Biochemist: The target is the C-terminal nickel-binding domain protein of the NikR transcription factor family, from Bacteroidota: MEKKLGAILIVVQDRSAVLKLQEILTKYASIIKSRQGINMQDEGYSVITLVVQGDNDTLNALTGKLGRISGLQAKIISLNIKKEEI

The starting nanobody, numbered sequentially, is: QVQLQESGGGLVQPGGSLRLSCAASGDGFRLLLVGWYRQAPGHQRELVAVKEPSGRSIYTESVKGRFTISRDNARKMVYLQMNSLKPEDTAVYYCNADLVFRGRSGNRYGEYWGQGTQVTVSS

This is the structural model for those sequences.
Amino acid sequence: MEKKLGAILIVVQDRSAVLKLQEILTKYASIIKSRQGINMQDEGYSVITLVVQGDNDTLNALTGKLGRISGLQAKIISLNIKKEEI
Amino acid sequence: QVQLQESGGGLVQPGGSLRLSCAASGDGFRLLLVGWYRQAPGHQRELVAVKEPSGRSIYTESVKGRFTISRDNARKMVYLQMNSLKPEDTAVYYCNADLVFRGRSGNRYGEYWGQGTQVTVSS
């Protein structure tokens, strides 16, 4: 069973995206290992960073949902972590 | 043509129990995240429970200890056991599922909703 470790950078440019983002993050809460937010008020956007860990399909489903939100940009970087298999 | 179909809703007295079922029909997919949402008249839809393919479950605070989500991946079924029901649990309950479809160029993903089943908790 393959687990991936990832980092997701989210830039929220339109506050109208916040409620949908929160709904999605709540649904995927168990694969989110940490969450940090910074309000870049002088630049007019907010930044959220996530550390995530889960199977490839779950991570891809999450990033796909984030990519469909208007008013927000998201990028993921991920690594395969060899775990357990002998 | 994927369809999600709920069943098991109904009228029950406070303190009673109901078990909701959701059947996912169609071929060529497996269940990823599955869950139940509910919506009372005049309110926004809210999350009730999510079950991950790994077996982990998440519940909204108001139902912890009373509701249990489960799944049968082989039969593509999702369940919600609701115990100790309260009038504030009255709502239409919706099955929700993320699905994985196998493809030549990699997996594809989709989100599907059922039509809803009414749960009414009243004296």
């Amino acid at each position: 069973m393959e687990k991936k470790l990832g980092a997701i950078l989210i830039v929220v440019q339109d506050r109208s995206a916040v409620l949908k983002l929160q709904e999605i993050l709540t649904k995927y809460a168990s694969i989110i290992k940490s969450r940090q937010g910074i309000n870049m008020q002088d630049e007019g956007y907010s930044v959220i960073t996530l550390v995530v860990q889960g199977d490839n399909d779950t991570l891809n489903a999450l990033t796909g949902k984030l990519g469909r939100i208007s008013g927000l940009q998201a990028k993921i970087i991920s690594l395969n972590i060899k775990k357990e298999e002998i | 043509q994927v369809q999600l179909q709920e069943s098991g809703g109904g009228l029950v007295q406070p303190g009673g129990s109901l078990r909701l079922s959701c059947a996912a029909s169609g071929d060529g997919f497996r269940l990823l995240l599955v869950g139940w949402y509910r919506q009372a008249p005049g309110h926004q839809r809210e999350l009730v429970a999510v079950k991950e393919p790994s077996g982990r479950s998440i519940y909204t605070e108001s139902v912890k200890g009373r509701f249990t989500i489960s799944r049968d991946n082989a039969r593509k079924m999702v369940y919600l056991q609701m115990n100790s029901l309260k009038p504030e649990d009255t709502a239409v309950y919706y099955c929700n599922a993320d699905l994985v479809f196998r493809g030549r160029s990699g997996n594809r993903y989709g989100e599907y909703w059922g039509q809803g089943t009414q749960v009414t908790v009243s004296s």

Structural biologist: All structures and binding outcomes here are computed, not measured.

Biochemist: With E52Q, N107L and E111S in the nanobody, is binding tightened or loosened?

Structural biologist: Greatly loosened, by prediction. Glu52 originally hydrogen-bonds to target Ser30 and Asn107 to target Asp57, while Glu111 forms salt bridges with target Lys27 and Lys65. No reliable pose emerges, and no single mutation can be blamed.

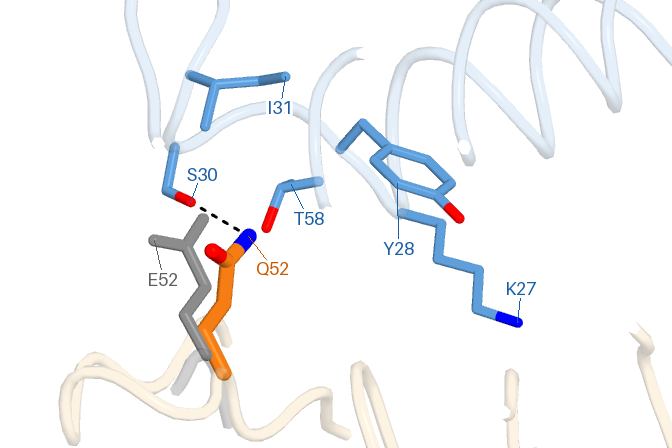
E52Q near target Ser30, with the old side chain gray, the new one orange and target residues blue. Throughout, dashed lines are the polar contacts of just the one model drawn; a bond that most other predictions lack is treated as absent in the text.

Biochemist: Would I regret ordering L32Y, R56Y and Y109R?

Structural biologist: Probably; predicted binding is far worse, with no dependable placement. In the reference, Leu32 rests against target Asp57 and Thr58, Arg56 grazes target Ser30, and Tyr109 hydrogen-bonds to target Asp57 and Asn60. Any of these could be disrupted.

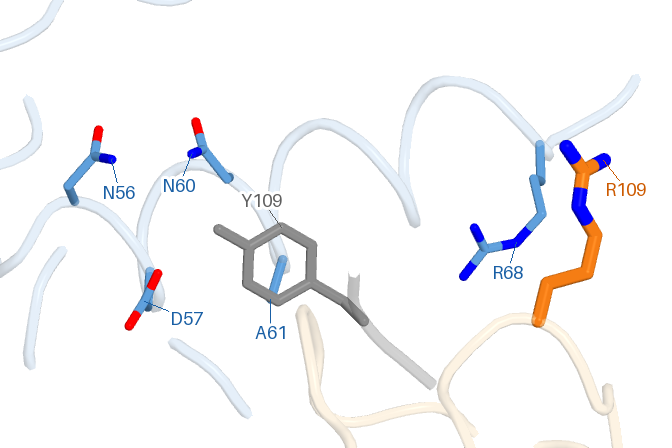
Y109R overlaid on the reference pose, near target Asp57, Asn60 and Arg68.

Biochemist: Is E52D affinity-enhancing, affinity-reducing or neutral?

Structural biologist: Affinity-enhancing, as modelled, so it becomes the reference. The shorter CDR2 acid keeps its hydrogen bond to target Ser30, perhaps fitting more comfortably. Elsewhere, Arg102 gains a salt bridge to target Asp57, while Leu32 and Val50 lose packing against target Thr58 and Lys27, respectively.

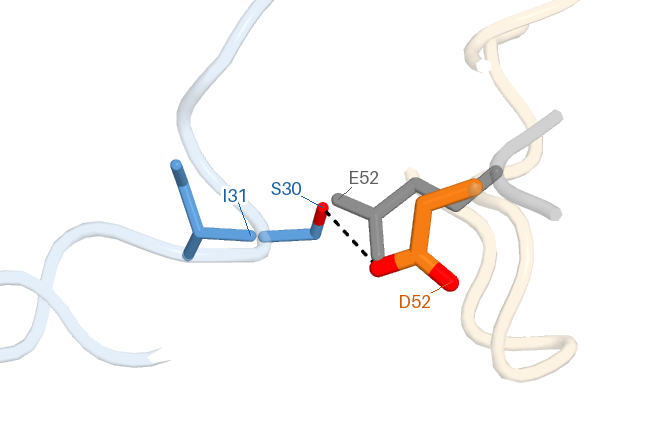
E52D beside target Ser30 and Ile31.

Biochemist: Do L33I, V50N and Y109L compromise binding relative to that reference?

Structural biologist: Yes, severely, and the predicted pose is uncertain. Leu33 normally lies against target Lys27 and Tyr28, and Val50 skims that lysine. Leucine at 109 cannot supply tyrosine's side-chain hydrogen bonds, which may contribute.

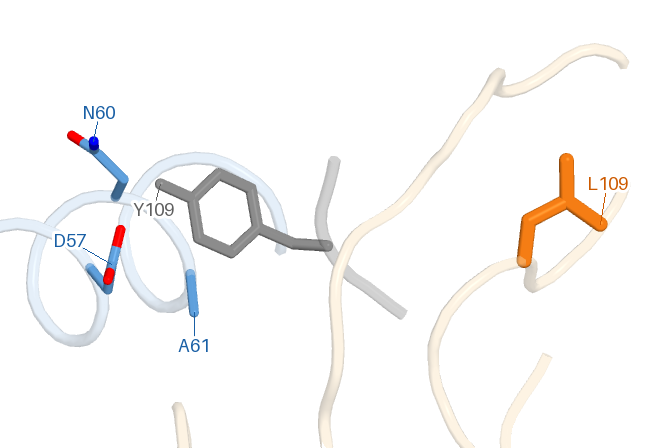
Y109L overlaid on the reference pose, near target Asp57, Asn60 and Ala61.

Biochemist: Does the R30H, R102V, E111Q variant hold on more tightly?

Structural biologist: Seemingly not; its modelled grip loosens sharply, leaving no clear pose. Arg30 and Arg102 pair with target Asp57 in the reference, and Glu111 with target Lys27 and Lys65. Removing so much complementary charge probably hurts.

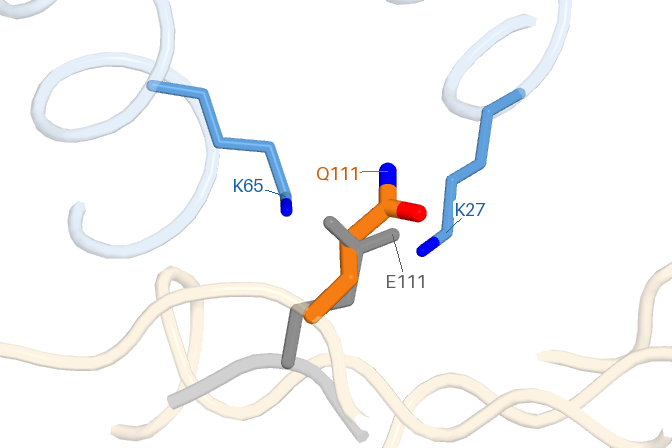
E111Q overlaid on the reference pose, near target Lys27 and Lys65.

Biochemist: Does L99V tighten or loosen binding?

Structural biologist: It loosens predicted binding greatly. Leu99 in CDR3 has no stable target contact, yet the variant cannot be placed reliably. The contacts don't explain this.

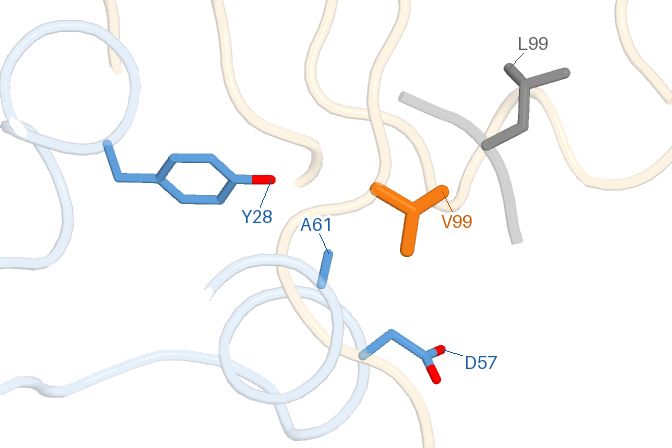
L99V overlaid on the reference pose, with target Tyr28, Asp57 and Ala61.

Biochemist: Is L33R something I'd regret ordering?

Structural biologist: Probably; computed binding gets much worse, without a convincing pose. Leu33 in CDR1 nestles against target Lys27 and Tyr28. Arginine would put positive charge beside that lysine, plausibly trading hydrophobic packing for repulsion.

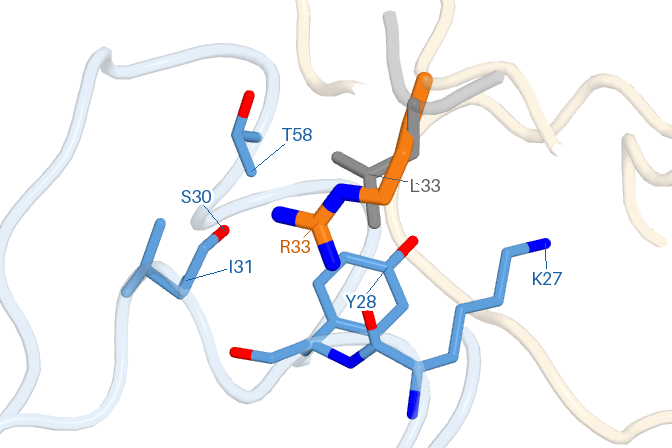
L33R overlaid on the reference pose, near target Lys27 and Tyr28.

Biochemist: How would you classify L33S with D52F and R56E?

Structural biologist: Strongly affinity-reducing in the prediction, with the pose unresolved. Serine offers less packing surface than Leu33, and phenylalanine cannot keep Asp52's hydrogen bond to target Ser30. Arg56 sits near target Lys33, so glutamate might suit, but any benefit is hidden.

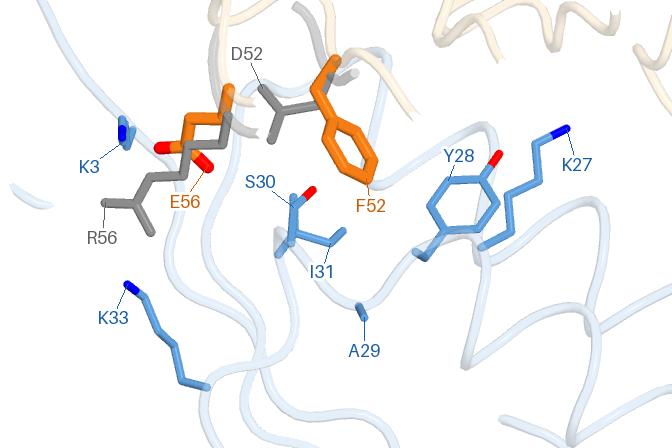
R56E and D52F overlaid on the reference pose, near target Ser30 and Lys33.

Biochemist: Do R56S, S57T and L99V compromise binding?

Structural biologist: No, they're a predicted improvement, and all join the reference. Arg56 lies against target Ser30, near the like-charged target Lys33; Ser56 only brushes Ser30 and may relieve repulsion. Positions 57 and 99 lack stable target contacts before and after. L99V fares badly alone, so context evidently matters, and the credit belongs to the combination.

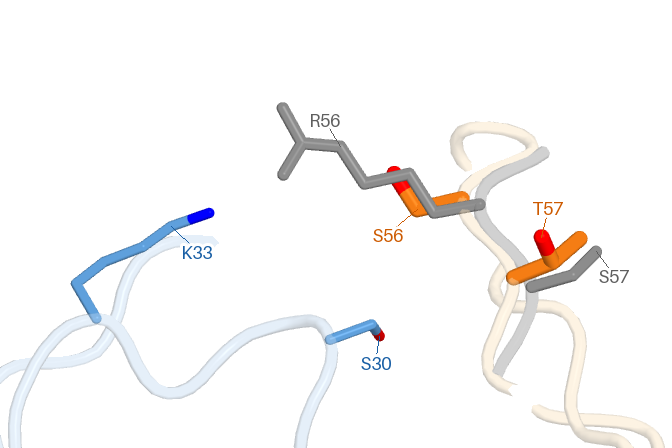
R56S and S57T with target Ser30 and Lys33.

Biochemist: Do S56A, I58M and D98P give a tighter hold?

Structural biologist: No, a far weaker one is expected, and no pose is trustworthy. Ser56 makes little contact, but Ile58 rests on target Ala29 and Ser30, and Asp98 forms salt bridges with target Lys27 and Lys65. Proline removes that charge and could distort CDR3.

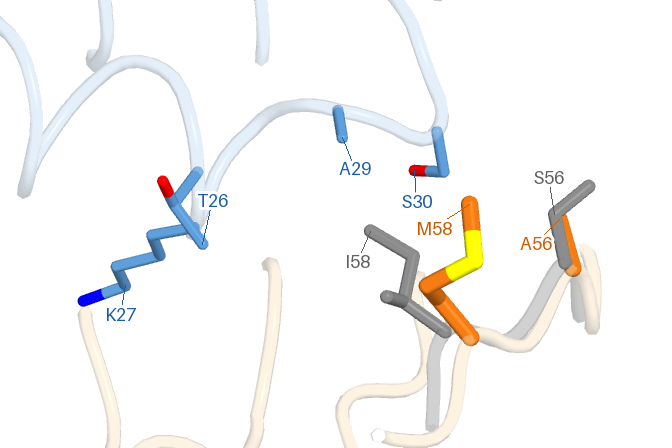
I58M and S56A overlaid on the reference pose, near target Ala29 and Ser30.

Biochemist: With D98W, is binding tightened or loosened?

Structural biologist: Greatly loosened, as modelled, with no settled placement. Besides pairing with those lysines, Asp98 hydrogen-bonds to target Tyr28. A bulky, neutral ring probably cannot replace a small acid there.

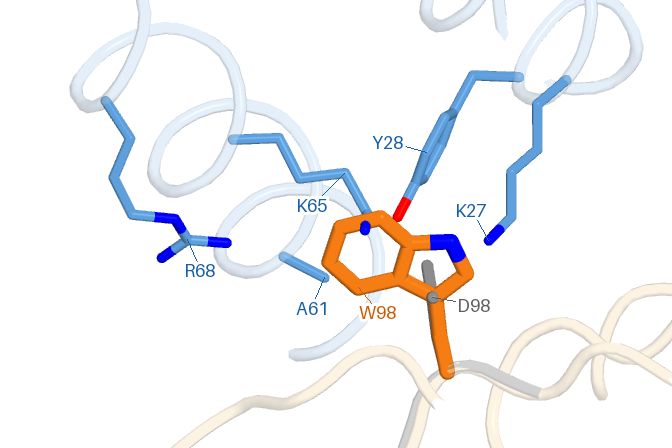
D98W overlaid on the reference pose, near target Lys27, Tyr28 and Lys65.

Biochemist: Would I regret ordering S54L?

Structural biologist: Probably; predicted binding falls steeply. Neither residue at this CDR2 position steadily touches the target, but the pose moves. Framework Leu47 loses its packing against target Thr26, and Tyr109 against target Ala61, suggesting an indirect effect.

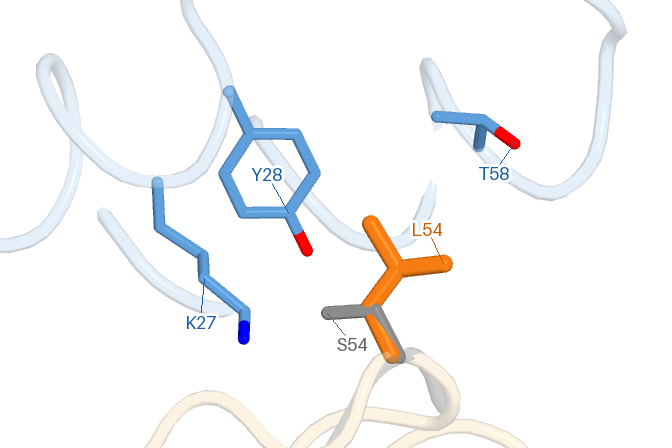
S54L with target Lys27, Tyr28 and Thr58, the old binder overlaid on the new pose.

Biochemist: How do D52E, Y109F and E111R classify?

Structural biologist: Strongly affinity-reducing, by prediction, with no reliable pose. The acid facing target Ser30 lengthens, Tyr109 loses its hydroxyl near target Asp57 and Asn60, and position 111 turns positive beside target Lys27 and Lys65. Repulsion is plausible, though not isolated.

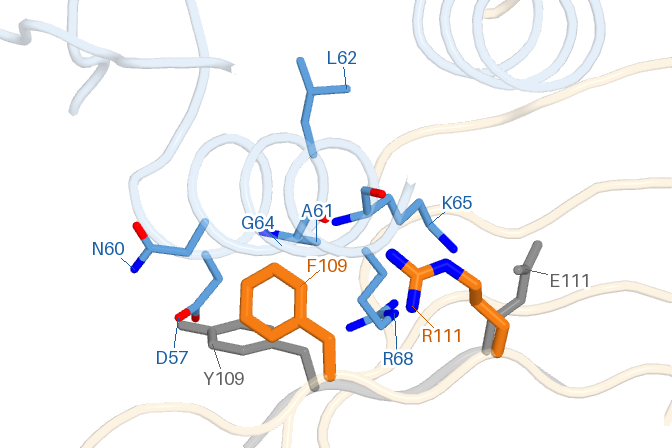
Y109F and E111R overlaid on the reference pose, near target Asp57, Asn60 and Lys65.

Biochemist: Do P53Y, R102H and Y109R compromise binding?

Structural biologist: Yes, heavily, in the model. Tyr53 loses proline's glancing contacts, and His102 merely grazes target Asp57 where arginine forms a salt bridge. Arg109 still lies against target Asn60 and Ala61, but lacks tyrosine's hydrogen bonds and approaches the like-charged target Arg68.

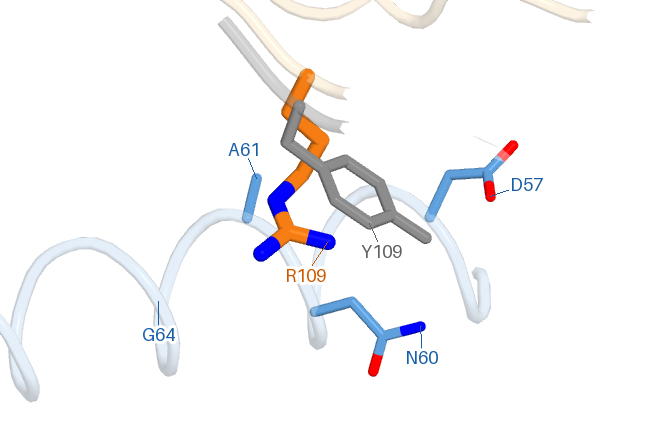
Y109R beside target Asp57, Asn60 and Ala61.

Biochemist: Does V50Q hold the target more tightly?

Structural biologist: Seemingly not; its computed grip is far looser. Valine only skims target Lys27, whereas glutamine hydrogen-bonds to its backbone. However, the binder shifts and Leu47 loses its packing against target Thr26, so the new bond may cost a better overall fit.

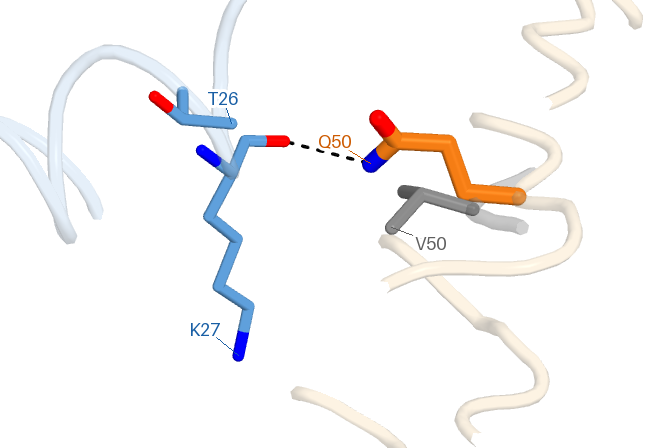
V50Q beside target Thr26 and Lys27.

Biochemist: Is binding tighter or looser with N96G?

Structural biologist: Much looser, by prediction. Asn96's hydrogen bond to target Lys27 disappears, as does Tyr109's packing against target Ala61. Glycine may also make the base of CDR3 too flexible.

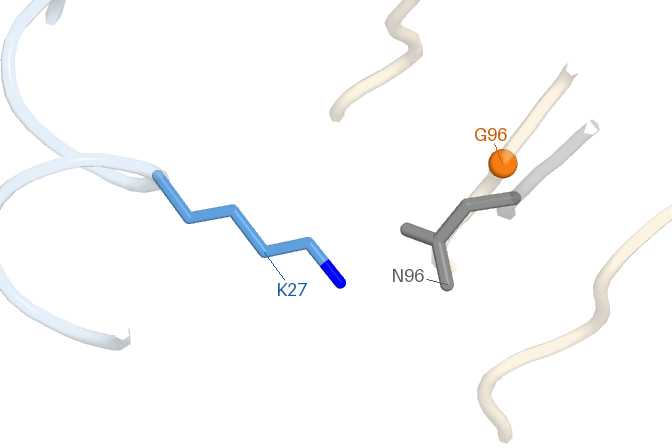
N96G beside target Lys27.

Biochemist: Is D52E alone an order I'd regret?

Structural biologist: Probably; modelled binding gets worse. Glutamate keeps the hydrogen bond to target Ser30 and even adds packing there. Those contacts don't explain the decline, but the shorter acid is again preferred.

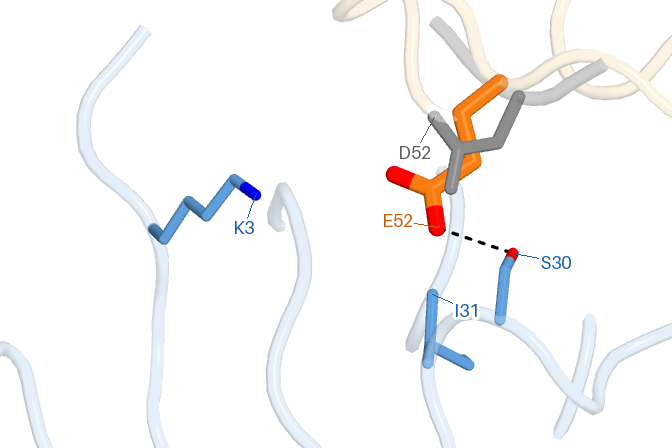
D52E with target Lys3, Ser30 and Ile31.

Biochemist: Classify D52E together with S56R and V99L.

Structural biologist: Strongly affinity-reducing, as computed; this restores the starting sequence. Glu52 retains the bond to target Ser30, Arg56 leans on that serine again, and Leu99 makes no lasting contact. The drop exceeds that of D52E alone only if we allow for the other reversions, so positions 56 and 99 probably contribute. Strictly, the restoration is incomplete, since Thr57 remains.

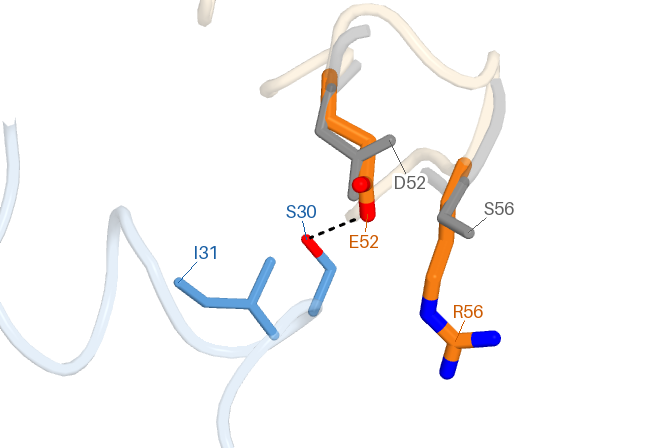
S56R and D52E beside target Ser30 and Ile31.

Biochemist: Do R102H, G103L and R108Y compromise binding?

Structural biologist: Yes, predicted binding is far weaker and the pose uncertain. Histidine probably forfeits Arg102's salt bridge to target Asp57. Gly103 and Arg108 have no stable target contacts, though replacing them could reshape CDR3.

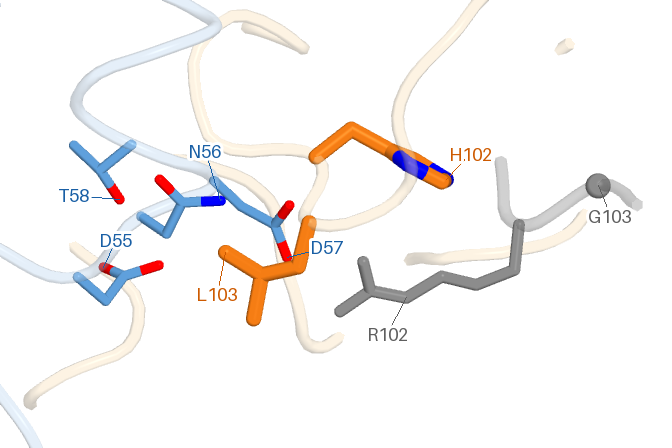
G103L and R102H overlaid on the reference pose, near target Asp55 and Asp57.

Biochemist: Which design comes out best?

Structural biologist: The one carrying E52D, R56S, S57T and L99V, with a confidently modelled interface and far better predicted binding than the start: QVQLQESGGGLVQPGGSLRLSCAASGDGFRLLLVGWYRQAPGHQRELVAVKDPSGSTIYTESVKGRFTISRDNARKMVYLQMNSLKPEDTAVYYCNADVVFRGRSGNRYGEYWGQGTQVTVSS

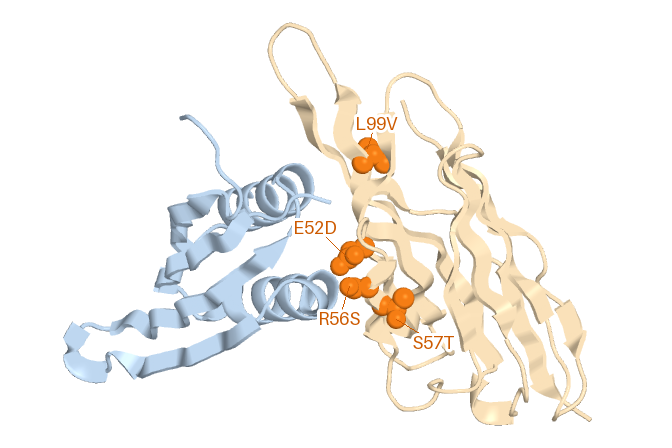
The final complex, target pale blue and binder pale orange, with side chains that differ from the start as orange spheres.

Biochemist: What does this target want from a binder?

Structural biologist: The predictions favor complementary charges in CDR3: acids at 98 and 111 facing target Lys27 and Lys65, and Arg102 facing target Asp57. They also favor hydrogen bonds from Asn96 to target Lys27, from Tyr109 to target Asp57 and Asn60, and from a short acid at 52 to target Ser30.

Hydrophobic side chains supply the packing: Leu33 against target Lys27, Tyr28 and Thr58, Leu47 against target Thr26, Ile58 against target Ala29 and Ser30, and Leu32 and Val100 against target Asp57. Ser56, Thr57 and Val99 are favored as a set.

The predictions argue against positive charge near the target's lysines, tryptophan at 98, glycine at 96, and larger residues that shift the pose, such as Gln50 or Leu54.